Interviewer: What is the target?

Designer: A bacterial acyl CoA:acetate/3-ketoacid CoA transferase, possibly just one domain of it. The site is mostly loops, bordered by helices and a short stretch of strand.

Interviewer: The target sequence is: MQSHADLIVDGAVVTVSSSSGMGCPDAVLAAIGERFQRAGHPQNITSIHPIAAGDMYGVKGIDHLAQPGLLAKVIAGSYPSGPSSMTPPLIWQMINDNAIPAWNLPSGILFDMHREAAAHRPGVLTQTGMDTYVDPLLQGGAMNEKAAQQSLVERVRFANDDWLFFPSTSQVAAIRAAGGDHSRYHCR

The starting design, a 94-residue minibinder, is: SRLLDLLDADDREDVARDFRDFFRRFFRRGGRDERDIERAANELARELREKGYSAMAANRAVSFFNEAAEYGDGDDFDDDGFSFYNFLQLFKRR

Co-folded model of the target and the binder:
Amino acid sequence: MQSHADLIVDGAVVTVSSSSGMGCPDAVLAAIGERFQRAGHPQNITSIHPIAAGDMYGVKGIDHLAQPGLLAKVIAGSYPSGPSSMTPPLIWQMINDNAIPAWNLPSGILFDMHREAAAHRPGVLTQTGMDTYVDPLLQGGAMNEKAAQQSLVERVRFANDDWLFFPSTSQVAAIRAAGGDHSRYHCR
Amino acid sequence: SRLLDLLDADDREDVARDFRDFFRRFFRRGGRDERDIERAANELARELREKGYSAMAANRAVSFFNEAAEYGDGDDFDDDGFSFYNFLQLFKRR
Repeated sequence: MQSHADLIVDGAVVTVSSSSGMGCPDAVLAAIGERFQRAGHPQNITSIHPIAAGDMYGVKGIDHLAQPGLLAKVIAGSYPSGPSSMTPPLIWQMINDNAIPAWNLPSGILFDMHREAAAHRPGVLTQTGMDTYVDPLLQGGAMNEKAAQQSLVERVRFANDDWLFFPSTSQVAAIRAAGGDHSRYHCR
Repeated sequence: SRLLDLLDADDREDVARDFRDFFRRFFRRGGRDERDIERAANELARELREKGYSAMAANRAVSFFNEAAEYGDGDDFDDDGFSFYNFLQLFKRR
């Protein structure tokens, strides 16, 4: 756990893999959060989780990273909402308080962005999503003011047509727990 | 708090009712693959914008729809422990 958390440097982009919430690399996310509390690093990471990372019924997931100074940006297809008897998860509090920019993009696009990053390409260029909520003309998936003021998804002119561009960056994928979770909820 | 301010002139119970009705319609349809979910999310966002909700409110609702579609089968929609109920807490009046 400690060694995987030590691989995450300041400004890193981390893609968090999970499936149906049961393949979440919760121990690694916890170790990152604990290292930040202990040592003040990593700082200002970007987290990308194509589907919800955690369930808040025993798997905190992304909420391990929902600390000021640790998480600077979050992009996801969904966010864990938690049980009705609790206050909203920390990630939702940060989003609602406009503490960091947050986007909702389709999980398929987020998987494609990860694939493009692994291939050392600049991003996903597609007409899929035009005139939908991911279109910059309709706020580009922005969930708060800080996201609305940034250019995550861009409209570009190419070959006499309009396209959407979803940029890629360098990424460090979270490592999954071994054993039963590995065999049933393997991510990648 | 600030989430409530993002729903300006909107009645938060109206948002919850509209979302609940949409979610139940989705689960009554056939076709649950990722393309069906993405299509439904686009429909949800469009319907909310047509009713006068802000784009950011619609985008938040889509995030919750995606979570619910990931975990739910529609029958859990009325349970207190279901993630949709926590979504409603974000829109309740003070």

How do they meet?

Designer: Binder helix 2 lies along target P106 and Y133, helix 3 runs from around target M143 to S78, and helix 4 meets the target's S81–S84 loop and W92. All structures and binding outcomes here are computed, and none is measured. Each step is compared with the parent, the best design so far.

Interviewer: What does A45R/E70W do to the binder?

Designer: It scores far below the parent. Binder A45 rested against target Y133, and E70 hydrogen-bonded to target S78 and the A52 backbone. Now the model cannot place the binder reliably. Both substitutions add bulk, so crowding is plausible, but either could be responsible.

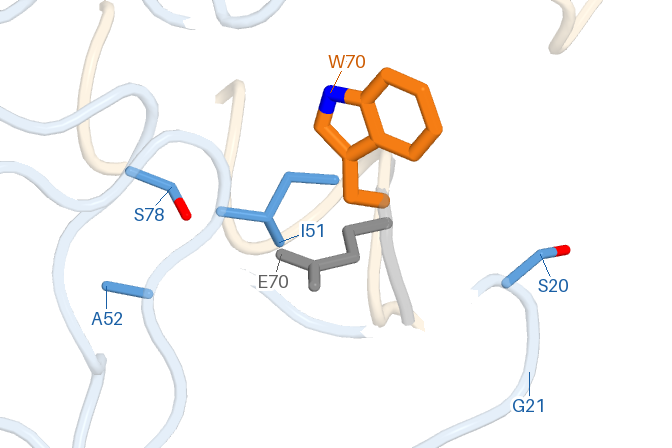
E70W near target I51, A52 and S78, with the old side chain gray, the new one orange and target residues blue. Throughout, dashed lines are the polar contacts of just the one model drawn; the text counts only contacts that most of the models share.

Interviewer: And F27A/E70L?

Designer: Predicted affinity holds level. Binder position 27 has no lasting contact either way. Leucine gives up E70's hydrogen bonds and only grazes target I51. The binder shifts, losing some contacts and gaining others.

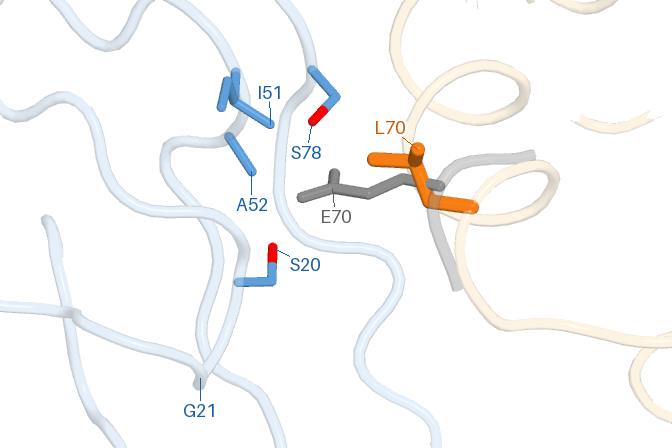
E70L near target I51, A52 and S78.

Interviewer: What about E67Q?

Designer: It scores about even with the parent. The glutamate hydrogen-bonded to target S81, whereas the glutamine bonds to the target G54 backbone, still touching P80. Binder R60 also loses its bond to target N96. It looks like an even trade.

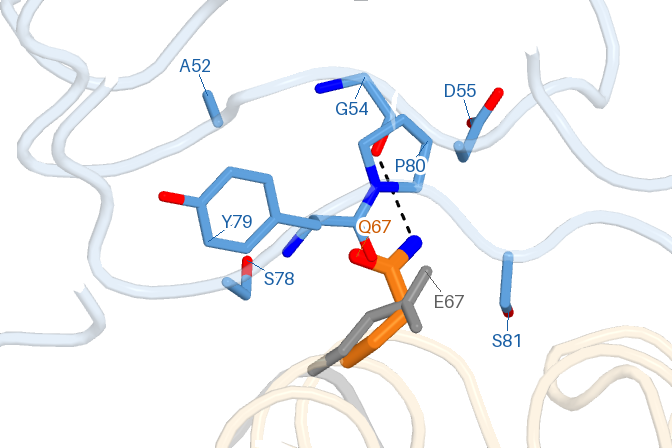
E67Q near target G54, P80 and S81.

Interviewer: How does E34D/E67A fare?

Designer: Predicted binding is essentially unchanged. The shorter aspartate loses E34's bonds to target S107 and G108, and alanine loses E67's bonds to target S81. Those bonds seem dispensable in this parent.

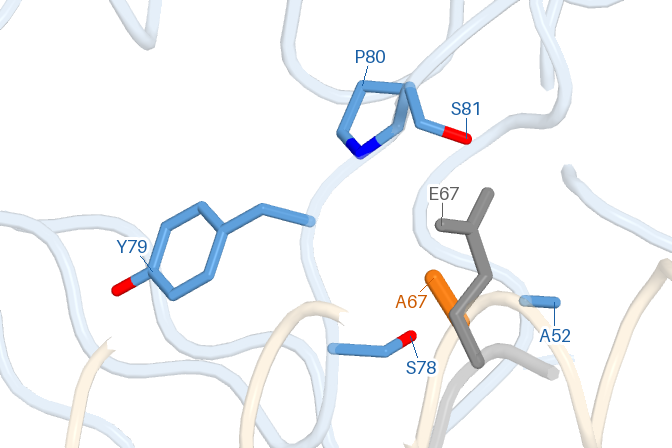
E67A near target S78, Y79 and S81.

Interviewer: And A45G?

Designer: It scores level with the parent. Removing the methyl group ends the contact with target Y133, which apparently contributes little.

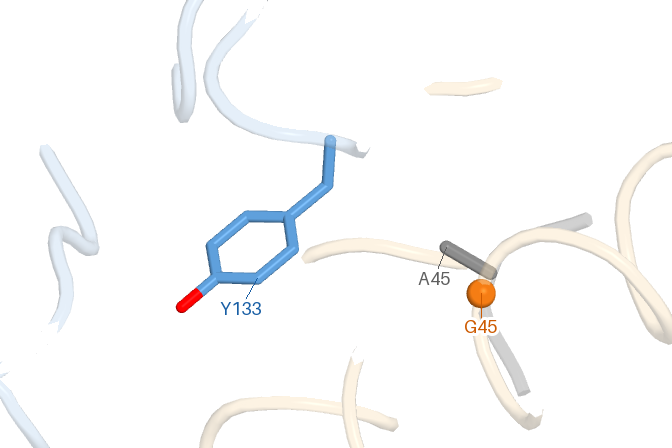
A45G beside target Y133.

Interviewer: What does E70L do alone?

Designer: Predicted affinity stays about the same. Leucine merely brushes target I51 and S78, so the glutamate's hydrogen bonds appear optional. The earlier large drop therefore probably reflects the incoming arginine or tryptophan more than the loss of A45 or E70.

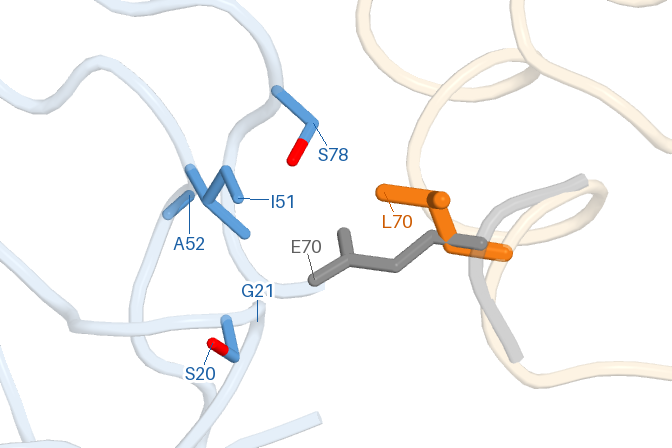
E70L near target I51 and S78.

Interviewer: What about R49E?

Designer: It is predicted to weaken binding. Arginine lay against target L138, which glutamate hardly reaches. The longer chain may cover that leucine better, though the charge reversal could matter too.

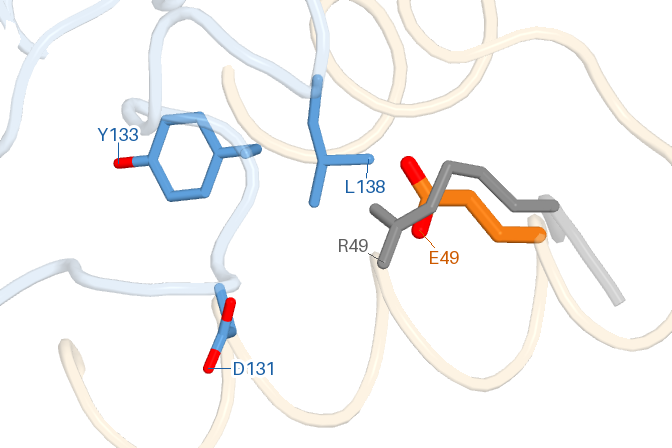
R49E near target D131, Y133 and L138.

Interviewer: And S63Q/G81V?

Designer: The pair scores below the parent. Serine touched target N104; glutamine adds target Y79, W92 and M143 and bonds to the Y79 backbone. Binder position 81 makes no lasting contact before or after. These contacts don't explain the drop, and neither substitution is isolated.

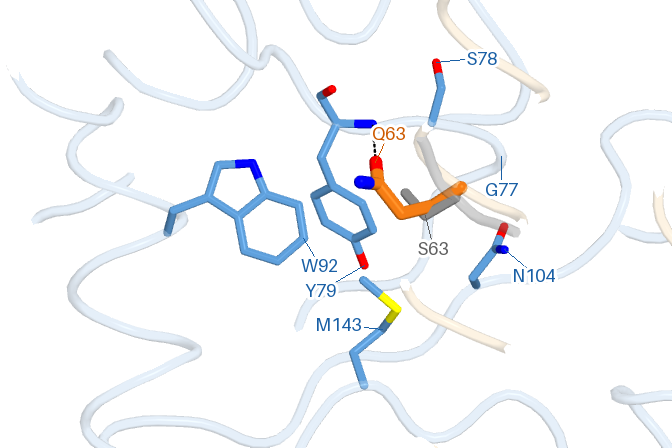
S63Q among target Y79, W92, N104 and M143.

Interviewer: What happens with N66K/N86R?

Designer: Predicted affinity rises, and this becomes the parent. Binder N66 bonded only to the target G77 backbone. Lysine keeps that and adds bonds to target N104, Y133 and the L105 backbone, as suits a long chain tipped with a hydrogen-bond donor. Arginine trades N86's backbone bonds along target S81–S84 for a bond to G82 and a reach to P89. The lysine's network is a tempting explanation, but the gain belongs to the pair.

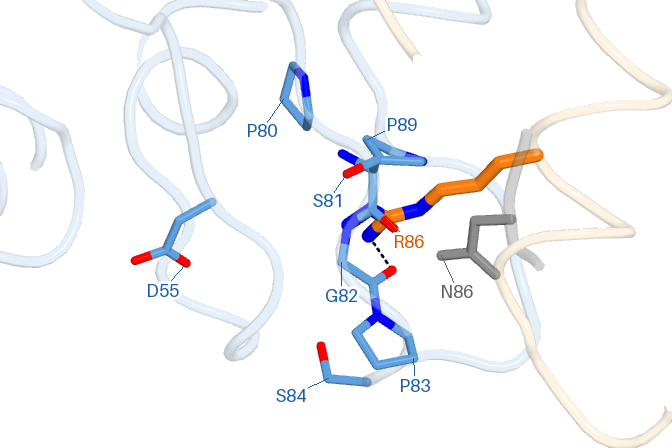
N86R near target S81, G82, S84 and P89.

Interviewer: What does E67Q do on this parent?

Designer: It is predicted to strengthen binding and is carried forward. The glutamate sat against target Y79 and P80, bonding to S81. Glutamine instead nestles among target A52, M56, S78 and Y79, bonding to S78 and the G54 and M56 backbones. Its amide can donate as well as accept hydrogen bonds, which may suit that niche. The same substitution was neutral earlier, so its benefit seems to depend on N66K/N86R.

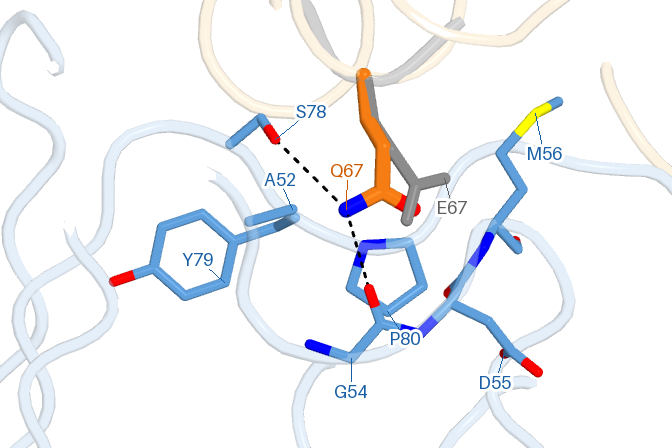
E67Q among target A52, G54, M56, S78 and Y79.

Interviewer: And F64Q?

Designer: Predicted affinity falls. Phenylalanine lay against target S81 and W92, with its backbone bonded to S81. Glutamine keeps only the W92 contact, and neighboring binder S63 rearranges its contacts. The ring probably helps seat this part of the helix.

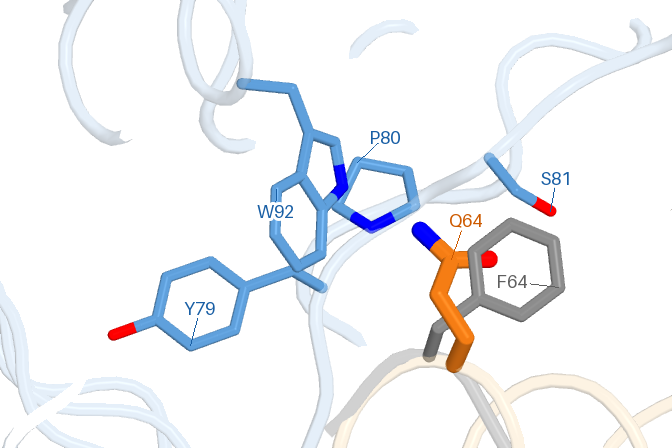
F64Q near target S81 and W92.

Interviewer: How about M56L/Q89E?

Designer: It scores on a par with the parent, which stays. Leucine keeps the binder methionine's contacts with target Q139 and M143–E145 and adds A142 and A148, so either nonpolar chain seems to serve. Binder position 89 loses only a faint touch on target N96.

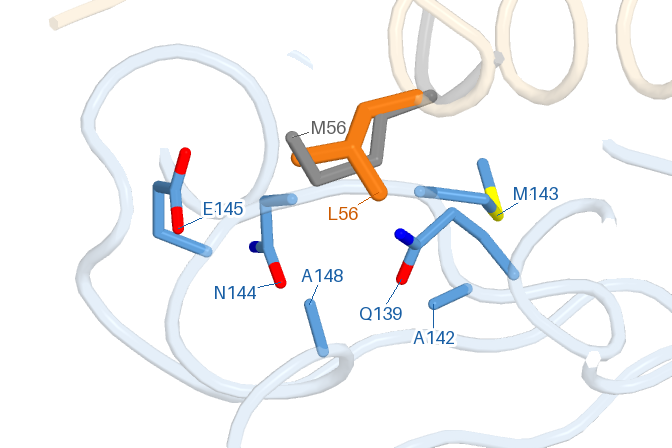
M56L near target Q139, M143, E145 and A148.

Interviewer: And E43R/F82R?

Designer: Predicted binding hardly moves. Binder position 43 stays clear of the target, while the arginine at 82 gains a contact with target P83 that brings no evident benefit.

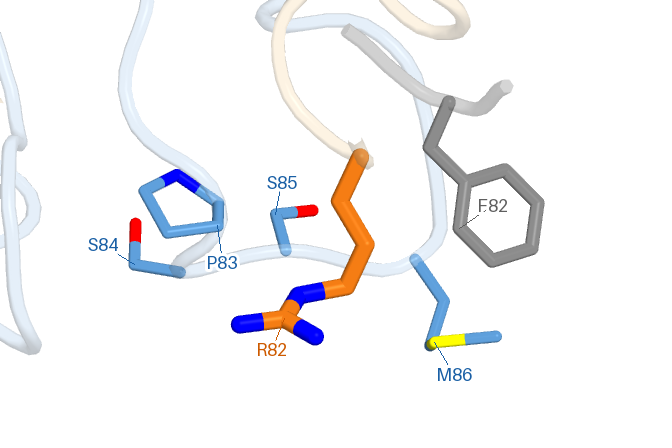
F82R near target P83 and S84.

Interviewer: What does A41V/R86K do?

Designer: Predicted affinity falls sharply. Valine presses on target Y133, which alanine only skimmed, while binder E38 and N42 lose their packing there. Lysine keeps the arginine's bond to target G82 and adds one to S85, but loses S84 and P89. Valine may crowd the tyrosine, or the arginine's broad tip may be needed; this step can't distinguish them.

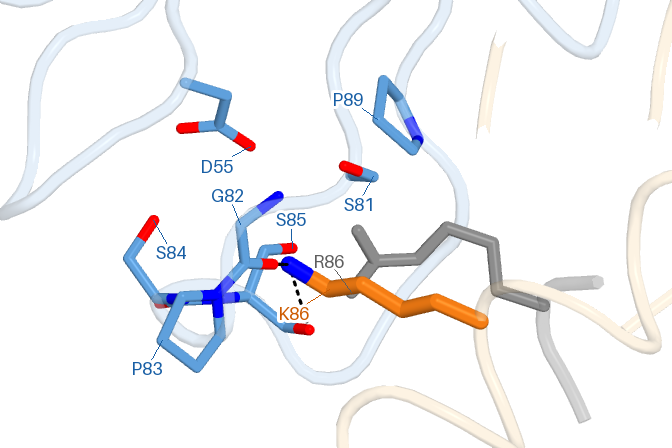
R86K near target G82, S84, S85 and P89.

Interviewer: And R60L/F64Y?

Designer: That scores below the parent. Leucine still touches target W92 but loses the arginine's packing and backbone bond at target M143. Tyrosine touches target S81 but loses W92 and the backbone bond to S81. The binder shifts too, and either substitution could account for the drop.

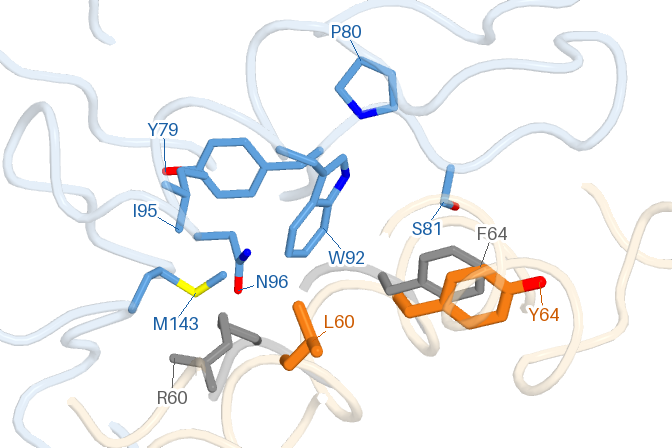
R60L and F64Y near target S81, W92 and M143.

Interviewer: What about Y71F?

Designer: Predicted affinity is about unchanged. The ring stays against target M22 and M56 and loses only S20, suggesting that the hydroxyl adds little.

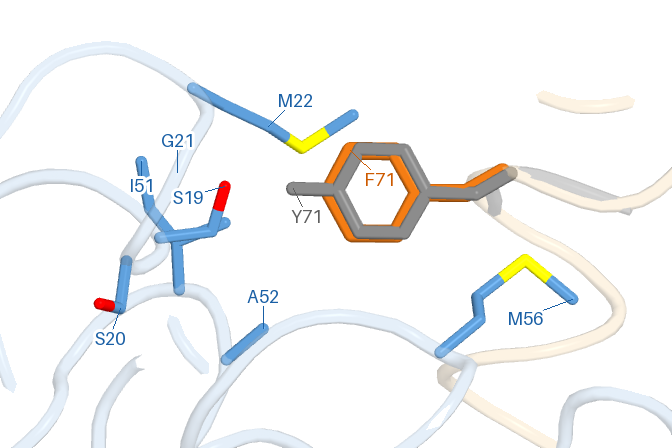
Y71F near target S20, M22 and M56.

Interviewer: Which design comes out best?

Designer: The one carrying N66K/E67Q/N86R. It scores far above the start, with a confidently modelled interface.

Its sequence is: SRLLDLLDADDREDVARDFRDFFRRFFRRGGRDERDIERAANELARELREKGYSAMAANRAVSFFKQAAEYGDGDDFDDDGFSFYRFLQLFKRR

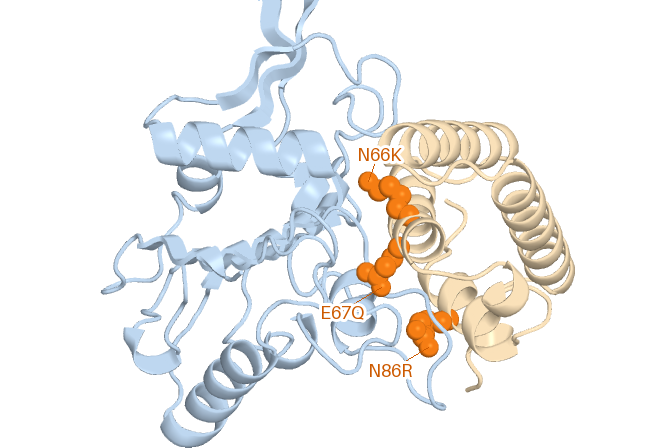
The final complex, target pale blue and binder pale orange, with side chains that differ from the start as orange spheres.

Interviewer: So what does this target want from a binder?

Designer: The predictions favor polar side chains that reach its backbone: lysine at binder position 66 toward target G77 and L105, glutamine at 67 toward target G54 and M56, and arginine at 86 along the target G82 loop. These are best taken as a set. They also favor phenylalanine at 64 against target S81 and W92, and arginine at 49 over target L138. Binder position 56 accepts methionine or leucine, and 71 either tyrosine or phenylalanine.

They disfavor glutamate at 49 and glutamine at 64. Paired substitutions suggest, less firmly, keeping binder R60 and a small residue at 63, and avoiding bulk at 41 and 45 beside target Y133 or tryptophan at 70. Extra contacts alone do not reliably raise predicted affinity.